Designing a minibinder against the toxin RelE

How can a small protein grip a surface where nonpolar patches lie among charged and polar side chains? Covering the patches shields them from water, but any polar group buried along with them needs a new partner. This is the problem posed by a largely helical site on the addiction module toxin RelE from Bacilli, approached here with a 69-residue minibinder.

Target sequence: MEFDYYDWNEFKQFLDQLPDKDAAKLIATIQNIENNGLIIAERQLWVKKLENNLYEIRSKRASNIQRAIYFQVQGSQYLITSAFTKKTQKTPESEKKIARNRRSKYFNKED

Starting binder: ERERDRFRNRRTNREAMRAYLADIIQAILNADPGSISPRVRRRILRGLDNGEFTSEFIQMLQELLDSDD

Predicted starting complex, target first:
Amino acid sequence: MEFDYYDWNEFKQFLDQLPDKDAAKLIATIQNIENNGLIIAERQLWVKKLENNLYEIRSKRASNIQRAIYFQVQGSQYLITSAFTKKTQKTPESEKKIARNRRSKYFNKED
Amino acid sequence: ERERDRFRNRRTNREAMRAYLADIIQAILNADPGSISPRVRRRILRGLDNGEFTSEFIQMLQELLDSDD
Repeated sequence: MEFDYYDWNEFKQFLDQLPDKDAAKLIATIQNIENNGLIIAERQLWVKKLENNLYEIRSKRASNIQRAIYFQVQGSQYLITSAFTKKTQKTPESEKKIARNRRSKYFNKED
Repeated sequence: ERERDRFRNRRTNREAMRAYLADIIQAILNADPGSISPRVRRRILRGLDNGEFTSEFIQMLQELLDSDD
């Protein structure tokens, strides 16, 4: 399976705001999911289903918690829509709304 | 800006991510050079240069990333 990025420049800007070890941990988690697949990733709690075709990558280092939201494009292809630092227990509705909008825009442009 | 153009460049984005990781790992190693042995540091740098992000390489990086002290 493989991840791509809805807006790589935006994702990079998010990583730039993190301490280097936190950014590296998120990237390493993404690579672990790609290397091991979703069955292992779910068992390892690296990912969580949010709703139909909307999922969350979960990275933690000490007390710093990062999340990245993704959806399945087709087959083994997935697209990361956005990322944020988690400040509450629940994924904010505003972050899910951003991801839903980008998912919708992506599928409309495929036509 | 066209969303389809961003998606069509997905191979380039993956290459950019790998370059980004390499840059921040080198920065981490330079900021705390005593955190790992010179042999482990050379192995990490070689792995970054090869561009192979295997599960074994990621595990080696995890040891570095979890060593705050």

All structures and outcomes here are a model's predictions, untested by experiment. Each trial mutates the incumbent, the best binder so far, and is judged against it. Mutations always refer to the binder.

Trial 1. Binder Q62, in helix 3, rests against target K25. What does Q62L do?

Result: The design is more likely to bind, by the model, and becomes the incumbent. Leucine keeps the contact with target K25 and also reaches A28 and N32. A nonpolar side chain probably suits the alanine methyl group and the hydrocarbon stem of the lysine better than an amide does.

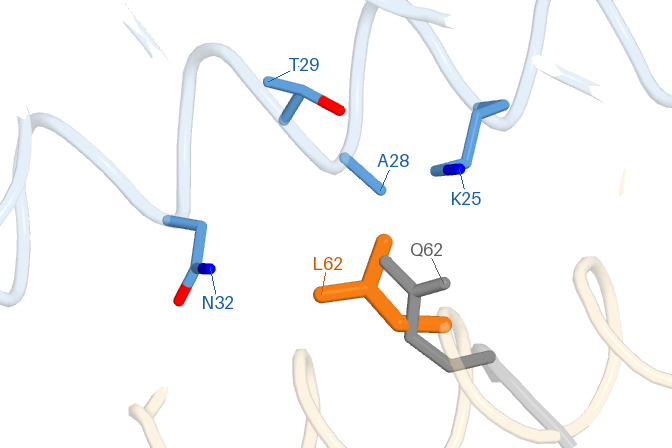
Q62L beside target K25, A28, T29 and N32, with the old side chain gray, the new one orange and target residues blue. Throughout, dashed lines are the polar contacts of just the one model drawn; the text counts only contacts that most of the models share.

Trial 2. In binder helix 1, R8 has no lasting contact with the target, while R10 lies against target D4. What follows from R8M with R10Q?

Result: The pair is expected to make little difference, so the incumbent stays. Neither new residue holds on to the target, which suggests that the lost contact with target D4 contributes little in this design.

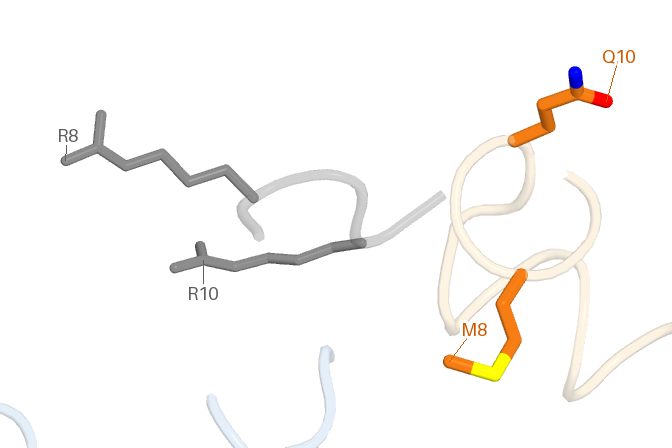
R8M and R10Q, with the old binder overlaid on the new pose.

Trial 3. Neither F7 nor R8 of the incumbent's first helix engages the target consistently. How does the binder fare with F7Y and R8L?

Result: By the model, it is about as likely to bind, and neither mutation is kept. Both positions remain disengaged. A hydrogen bond appears between binder Q59 and target N32, without evident net benefit.

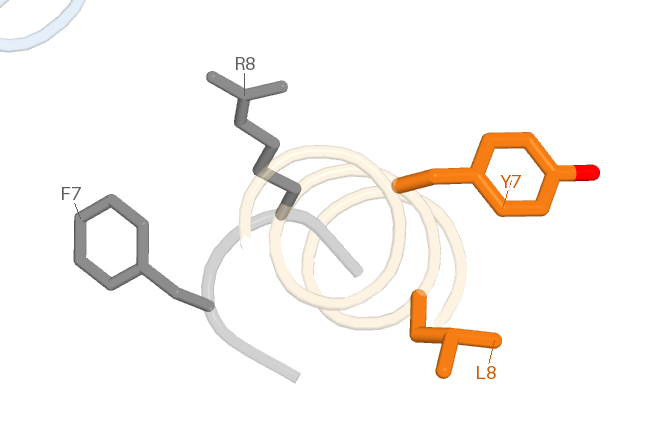
F7Y and R8L, with the earlier binder superimposed on the new pose.

Trial 4. Binder F7 has no settled partner on the target. What if F7R puts a positive charge there?

Result: Predicted binding is essentially unchanged, and the incumbent stands. Arginine finds no regular partner either. With tyrosine also tolerated, this position seems to lie outside the working interface.

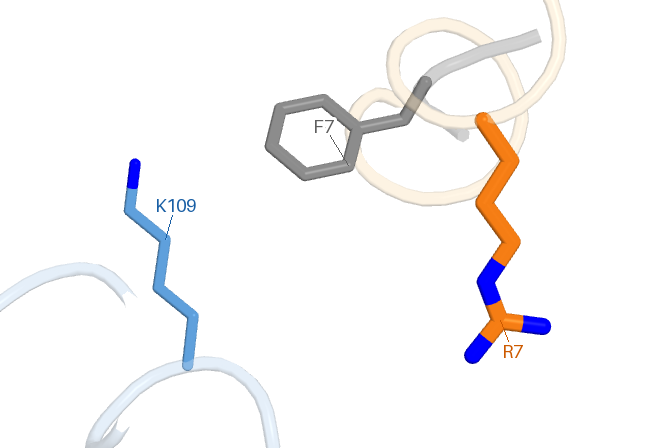
F7R, shown with target K109.

Trial 5. In helix 1, binder M17 touches target Y5, W8 and I27, and binder L21 touches target A24 and I27. What happens with M17A and L21F together?

Result: The combination is expected to help, and both mutations are carried forward. Alanine still meets target Y5 and W8 but gives up I27, while phenylalanine covers target A24, I27 and now A28. Binder N13 loses its hydrogen bond to target D4. The mutated positions are about a helical turn apart, so shrinking one may make room for a ring at the other, though neither mutation can be credited alone.

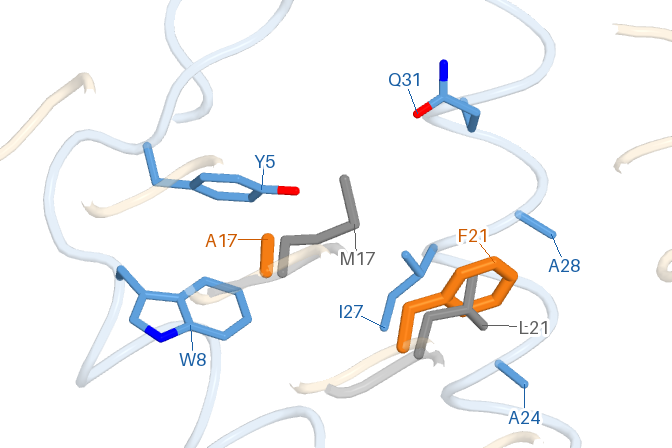
M17A and L21F among target Y5, W8, A24, I27, A28 and Q31.

Trial 6. Binder D32, in a loop, makes no persistent target contact, and binder I58, in helix 3, sits against target Q31 and N32. What is the effect of D32Y with I58L?

Result: This design is less likely to bind, by the model, and is set aside. Tyrosine reaches target K21, and leucine adds target A28 to its contacts. Elsewhere, binder R10 gains a hydrogen bond to target Q77, while binder L62 loses target A28. The leucines may compete for that small surface, but the tyrosine could also be responsible.

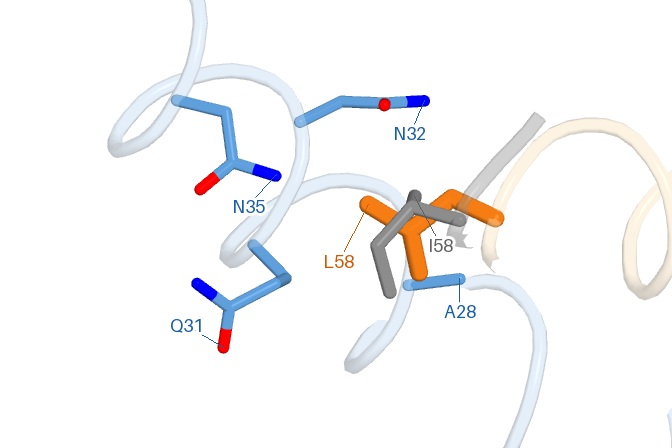
I58L beside target A28, Q31, N32 and N35.

Trial 7. Binder A16 leans on target W8, while binder D32 has no regular partner. How does A16G with D32Y compare?

Result: These mutations are expected to hurt and are dropped. Glycine only grazes target W8, and tyrosine again meets target K21. Binder I58 gains target A28, but binder F21 loses target A24. Glycine removes a packing methyl group and tends to loosen helices, a plausible cost that cannot be separated here from any cost of D32Y.

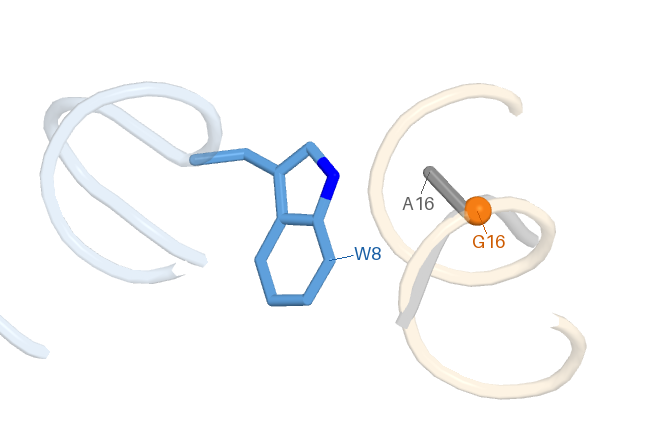
A16G next to target W8.

Trial 8. Binder I24, in helix 1, contacts target D20 and A24. Binder F53, in a loop, lies on target Q31 and hydrogen bonds through its backbone to target N35. What do I24H and F53N do?

Result: The modelled likelihood of binding is about the same, so the incumbent remains. Histidine keeps only target D20. Asparagine gives up target Q31 but preserves the backbone bond to N35. The lost packing appears dispensable in this combination, although opposing effects could be cancelling.

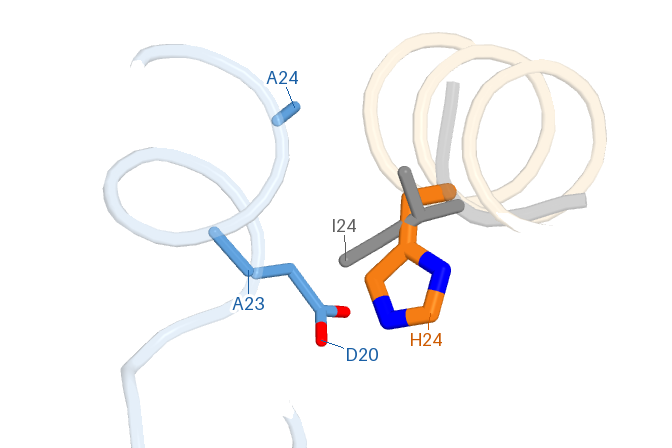
I24H with target D20, A23 and A24.

Trial 9. Binder R10 now touches target D4 and Y106, hydrogen bonding to the latter, and binder I58 touches target Q31 and N32. What comes of R10W with I58L?

Result: Binding becomes less likely, by the model, and the pair is discarded. Tryptophan lies against target D4 and Q77, with no bond to Y106, and leucine again adds target A28. Since glutamine at binder position 10 is tolerated in trial 2, suspicion falls on tryptophan's bulk or on I58L more than on losing arginine.

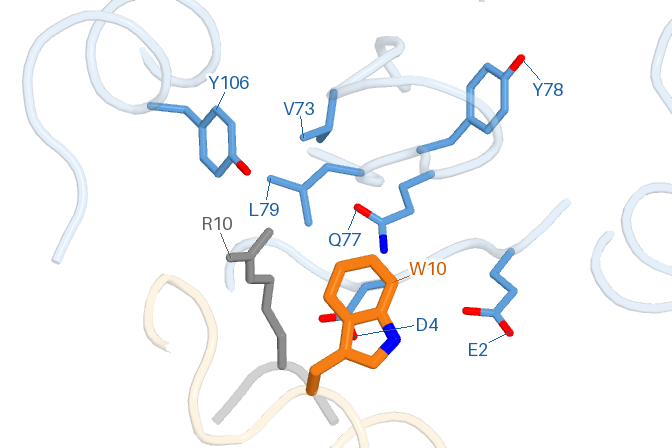
R10W amid target residues including E2, D4, Q77 and Y106.

Trial 10. Binder N13, in helix 1, touches target W8 and hydrogen bonds to the backbone of target Y5. Binder L65, in helix 3, nestles against target K21, A24 and K25, its backbone bonded to target R61. What about N13R with L65V?

Result: Together they are expected to help, and both join the incumbent. Arginine keeps the asparagine's contacts and adds a salt bridge to target D4, while valine keeps the leucine's contacts. Binder I58 trades target N32 for A28, binder D66 settles against target K25, and the backbone of binder S67 bonds to target K21. The gain may come from the charge pair, from a closer fit of the binder's tail, or from both.

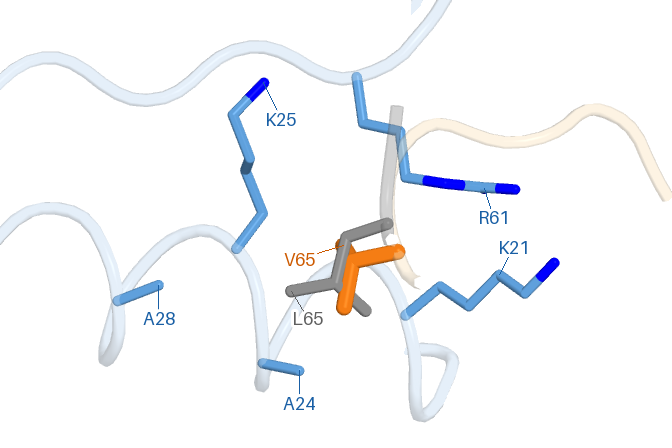
L65V beside target K21, A24, K25, A28 and R61.

Trial 11. Binder T54, in a loop, only brushes target N35. What does T54L change?

Result: The mutant is less likely to bind, by the model, so threonine stays. Leucine makes similarly faint contact. Binder R10 gains a salt bridge to target E2, but binder V65 loses target A24, and binder S67 loses its backbone bonds to target K21 and R61. The local contacts do not explain these distant shifts.

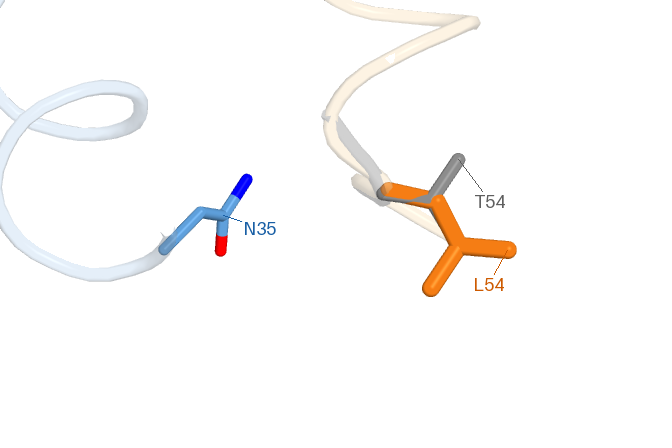
T54L near target N35.

Trial 12. In helix 1, binder E15 has no stable target contact, and binder I24 meets target D20 and A24. How do E15R and I24V fare?

Result: The pair is expected to hurt and is not adopted. Arginine finds no partner, and valine retains the isoleucine's neighbours. Binder R10 gains target Q77, while binder V65 loses target A24 and binder S67 loses its hydrogen bonds to target K21. The shorter valine may fill its space less well, though the charge reversal could matter too.

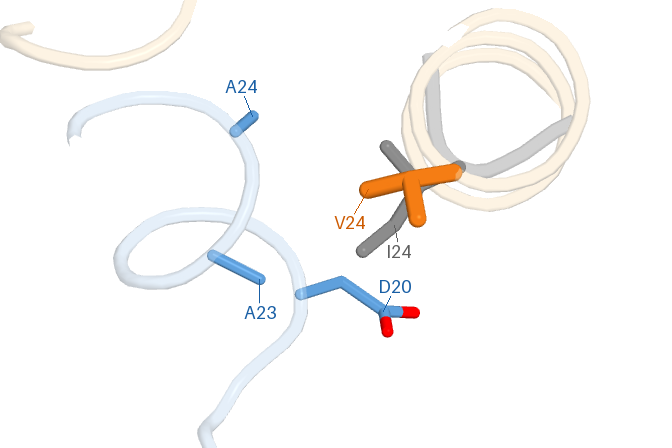
I24V alongside target D20, A23 and A24.

Trial 13. Binder I24 still sits against target D20 and A24. What happens with I24Y alone?

Result: By the model, the design is far less likely to bind, and isoleucine is retained. Tyrosine touches target D20, A23 and I27, while binder I25 takes up target A24. Binder R13 and A16 both lose target W8, and binder Y20 loses its bond to the backbone of target D16. The large ring seems to displace helix 1, whereas the smaller histidine is tolerated in trial 8.

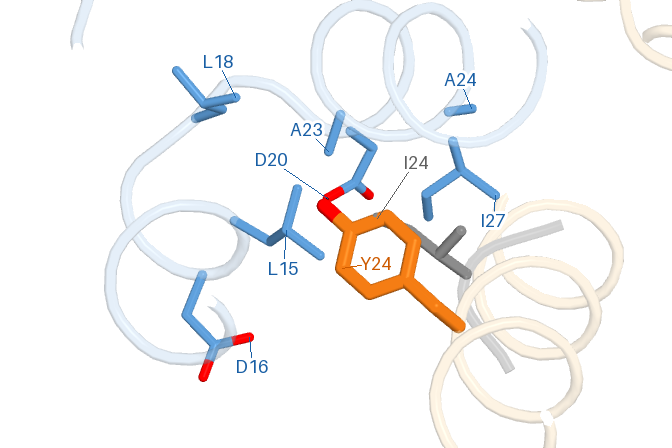
I24Y among target residues including D16, D20, A23, A24 and I27.

Trial 14. Binder I28, further along helix 1, rests on target D20 and K21. What is the effect of I28W?

Result: It is expected to hurt greatly and is rejected. Tryptophan has the same neighbours, but contacts shift along the helix. Binder F21 gains target W8, F11 and L15, binder A16 loses target W8, and target Y5 loses both its backbone bond to binder R13 and its contact with binder A17. Extra bulk at one end probably levers the helix out of position.

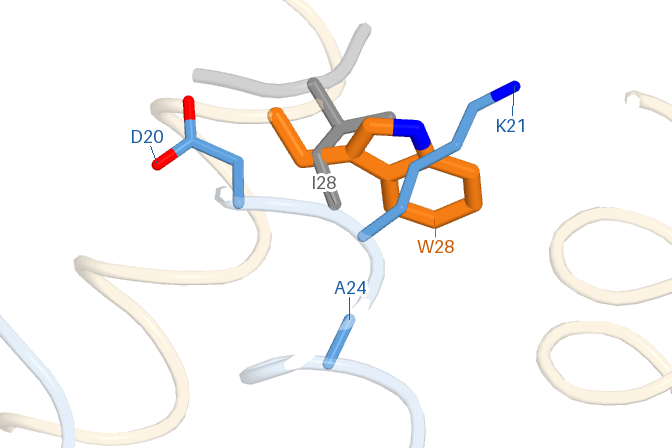
I28W with target D20, K21 and A24.

Trial 15. Binder F53 covers target Q31 and bonds through its backbone to target N35. What does F53D do?

Result: Binding is much less likely, by the model, and the incumbent holds. Aspartate keeps neither contact. Binder I58 also loses target Q31, and binder S67 its backbone bond to target K21. New polar links, from binder R14 to target E2 and binder T54 to target Q31, do not compensate. Asparagine is tolerated here in trial 8, so the negative charge or the lost bond to target N35 is a likelier cause than the missing ring alone.

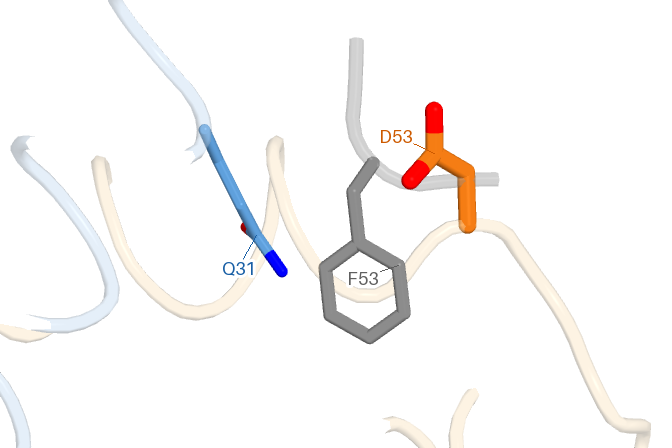
F53D next to target Q31.

Trial 16. Binder I24 touches target D20 and A24, and binder I58 touches target A28 and Q31. What follows from combining I24V and I58L?

Result: The combination is expected to hurt and is left behind. Valine keeps the same partners and leucine adds target N32, while binder V65 loses target A24. Each mutation appears only in designs that fare worse, hinting that isoleucine's shape fits better, but neither is tested alone.

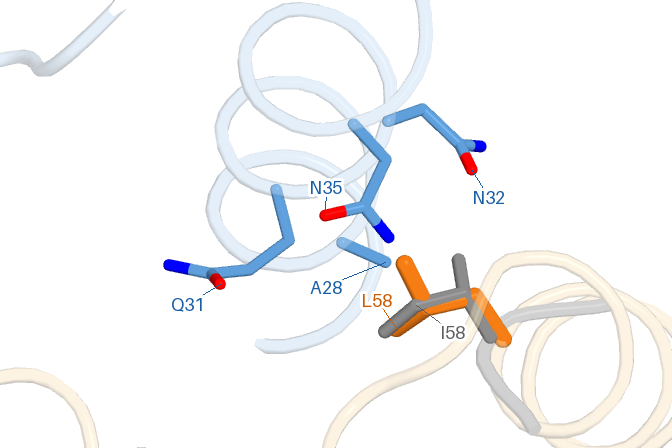
I58L with target A28, Q31, N32 and N35.

The best design overall is that of trial 10, carrying N13R, M17A, L21F, Q62L and L65V. By the model, it is far more likely to bind than the starting binder, and its interface is predicted with confidence.

Final binder: ERERDRFRNRRTRREAARAYFADIIQAILNADPGSISPRVRRRILRGLDNGEFTSEFIQMLLELVDSDD

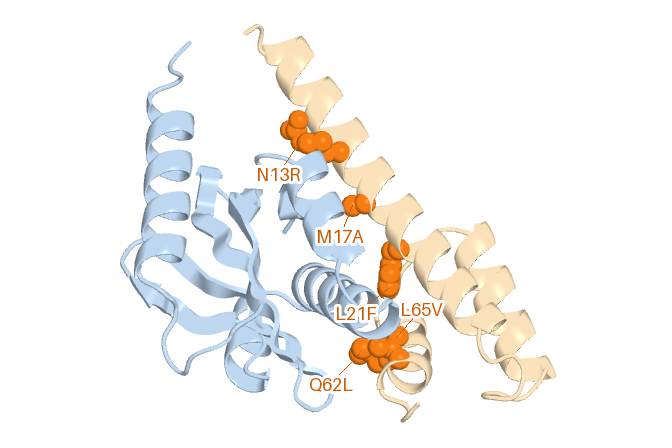
The whole final complex, with the target pale blue, the binder pale orange and the side chains that differ from the start as orange spheres.

What does this target want from a binder? The predictions favor a nonpolar centre, with binder F21, I58, L62 and V65 covering target A24, I27 and A28 and the neighbouring K21, K25 and Q31. Beside target W8, they favor small alanines at binder positions 16 and 17, the latter in company with F21. Binder Y20, never varied, lies against target W8, K12, L15 and I27 and hydrogen bonds to target D16.

Around that centre, the favored design matches charges. Binder R10 and R13 pair with target D4, binder R14 with target E34, and binder D66 and D69 with target K25 and K21 respectively. Its backbone also bonds to target N35 from position 53, and to target R61 from positions 65 and 67.

The predictions favor keeping isoleucine at binder positions 24 and 28, and weigh most heavily against tyrosine at 24, tryptophan at 28 and aspartate at 53. They also disfavor T54L and, less certainly because each has a companion mutation, I24V, I58L, D32Y, A16G, R10W and E15R. The changes tried at binder positions 7 and 8 bring no gain. A larger side chain appears worthwhile only where the rest of the binder can stay seated.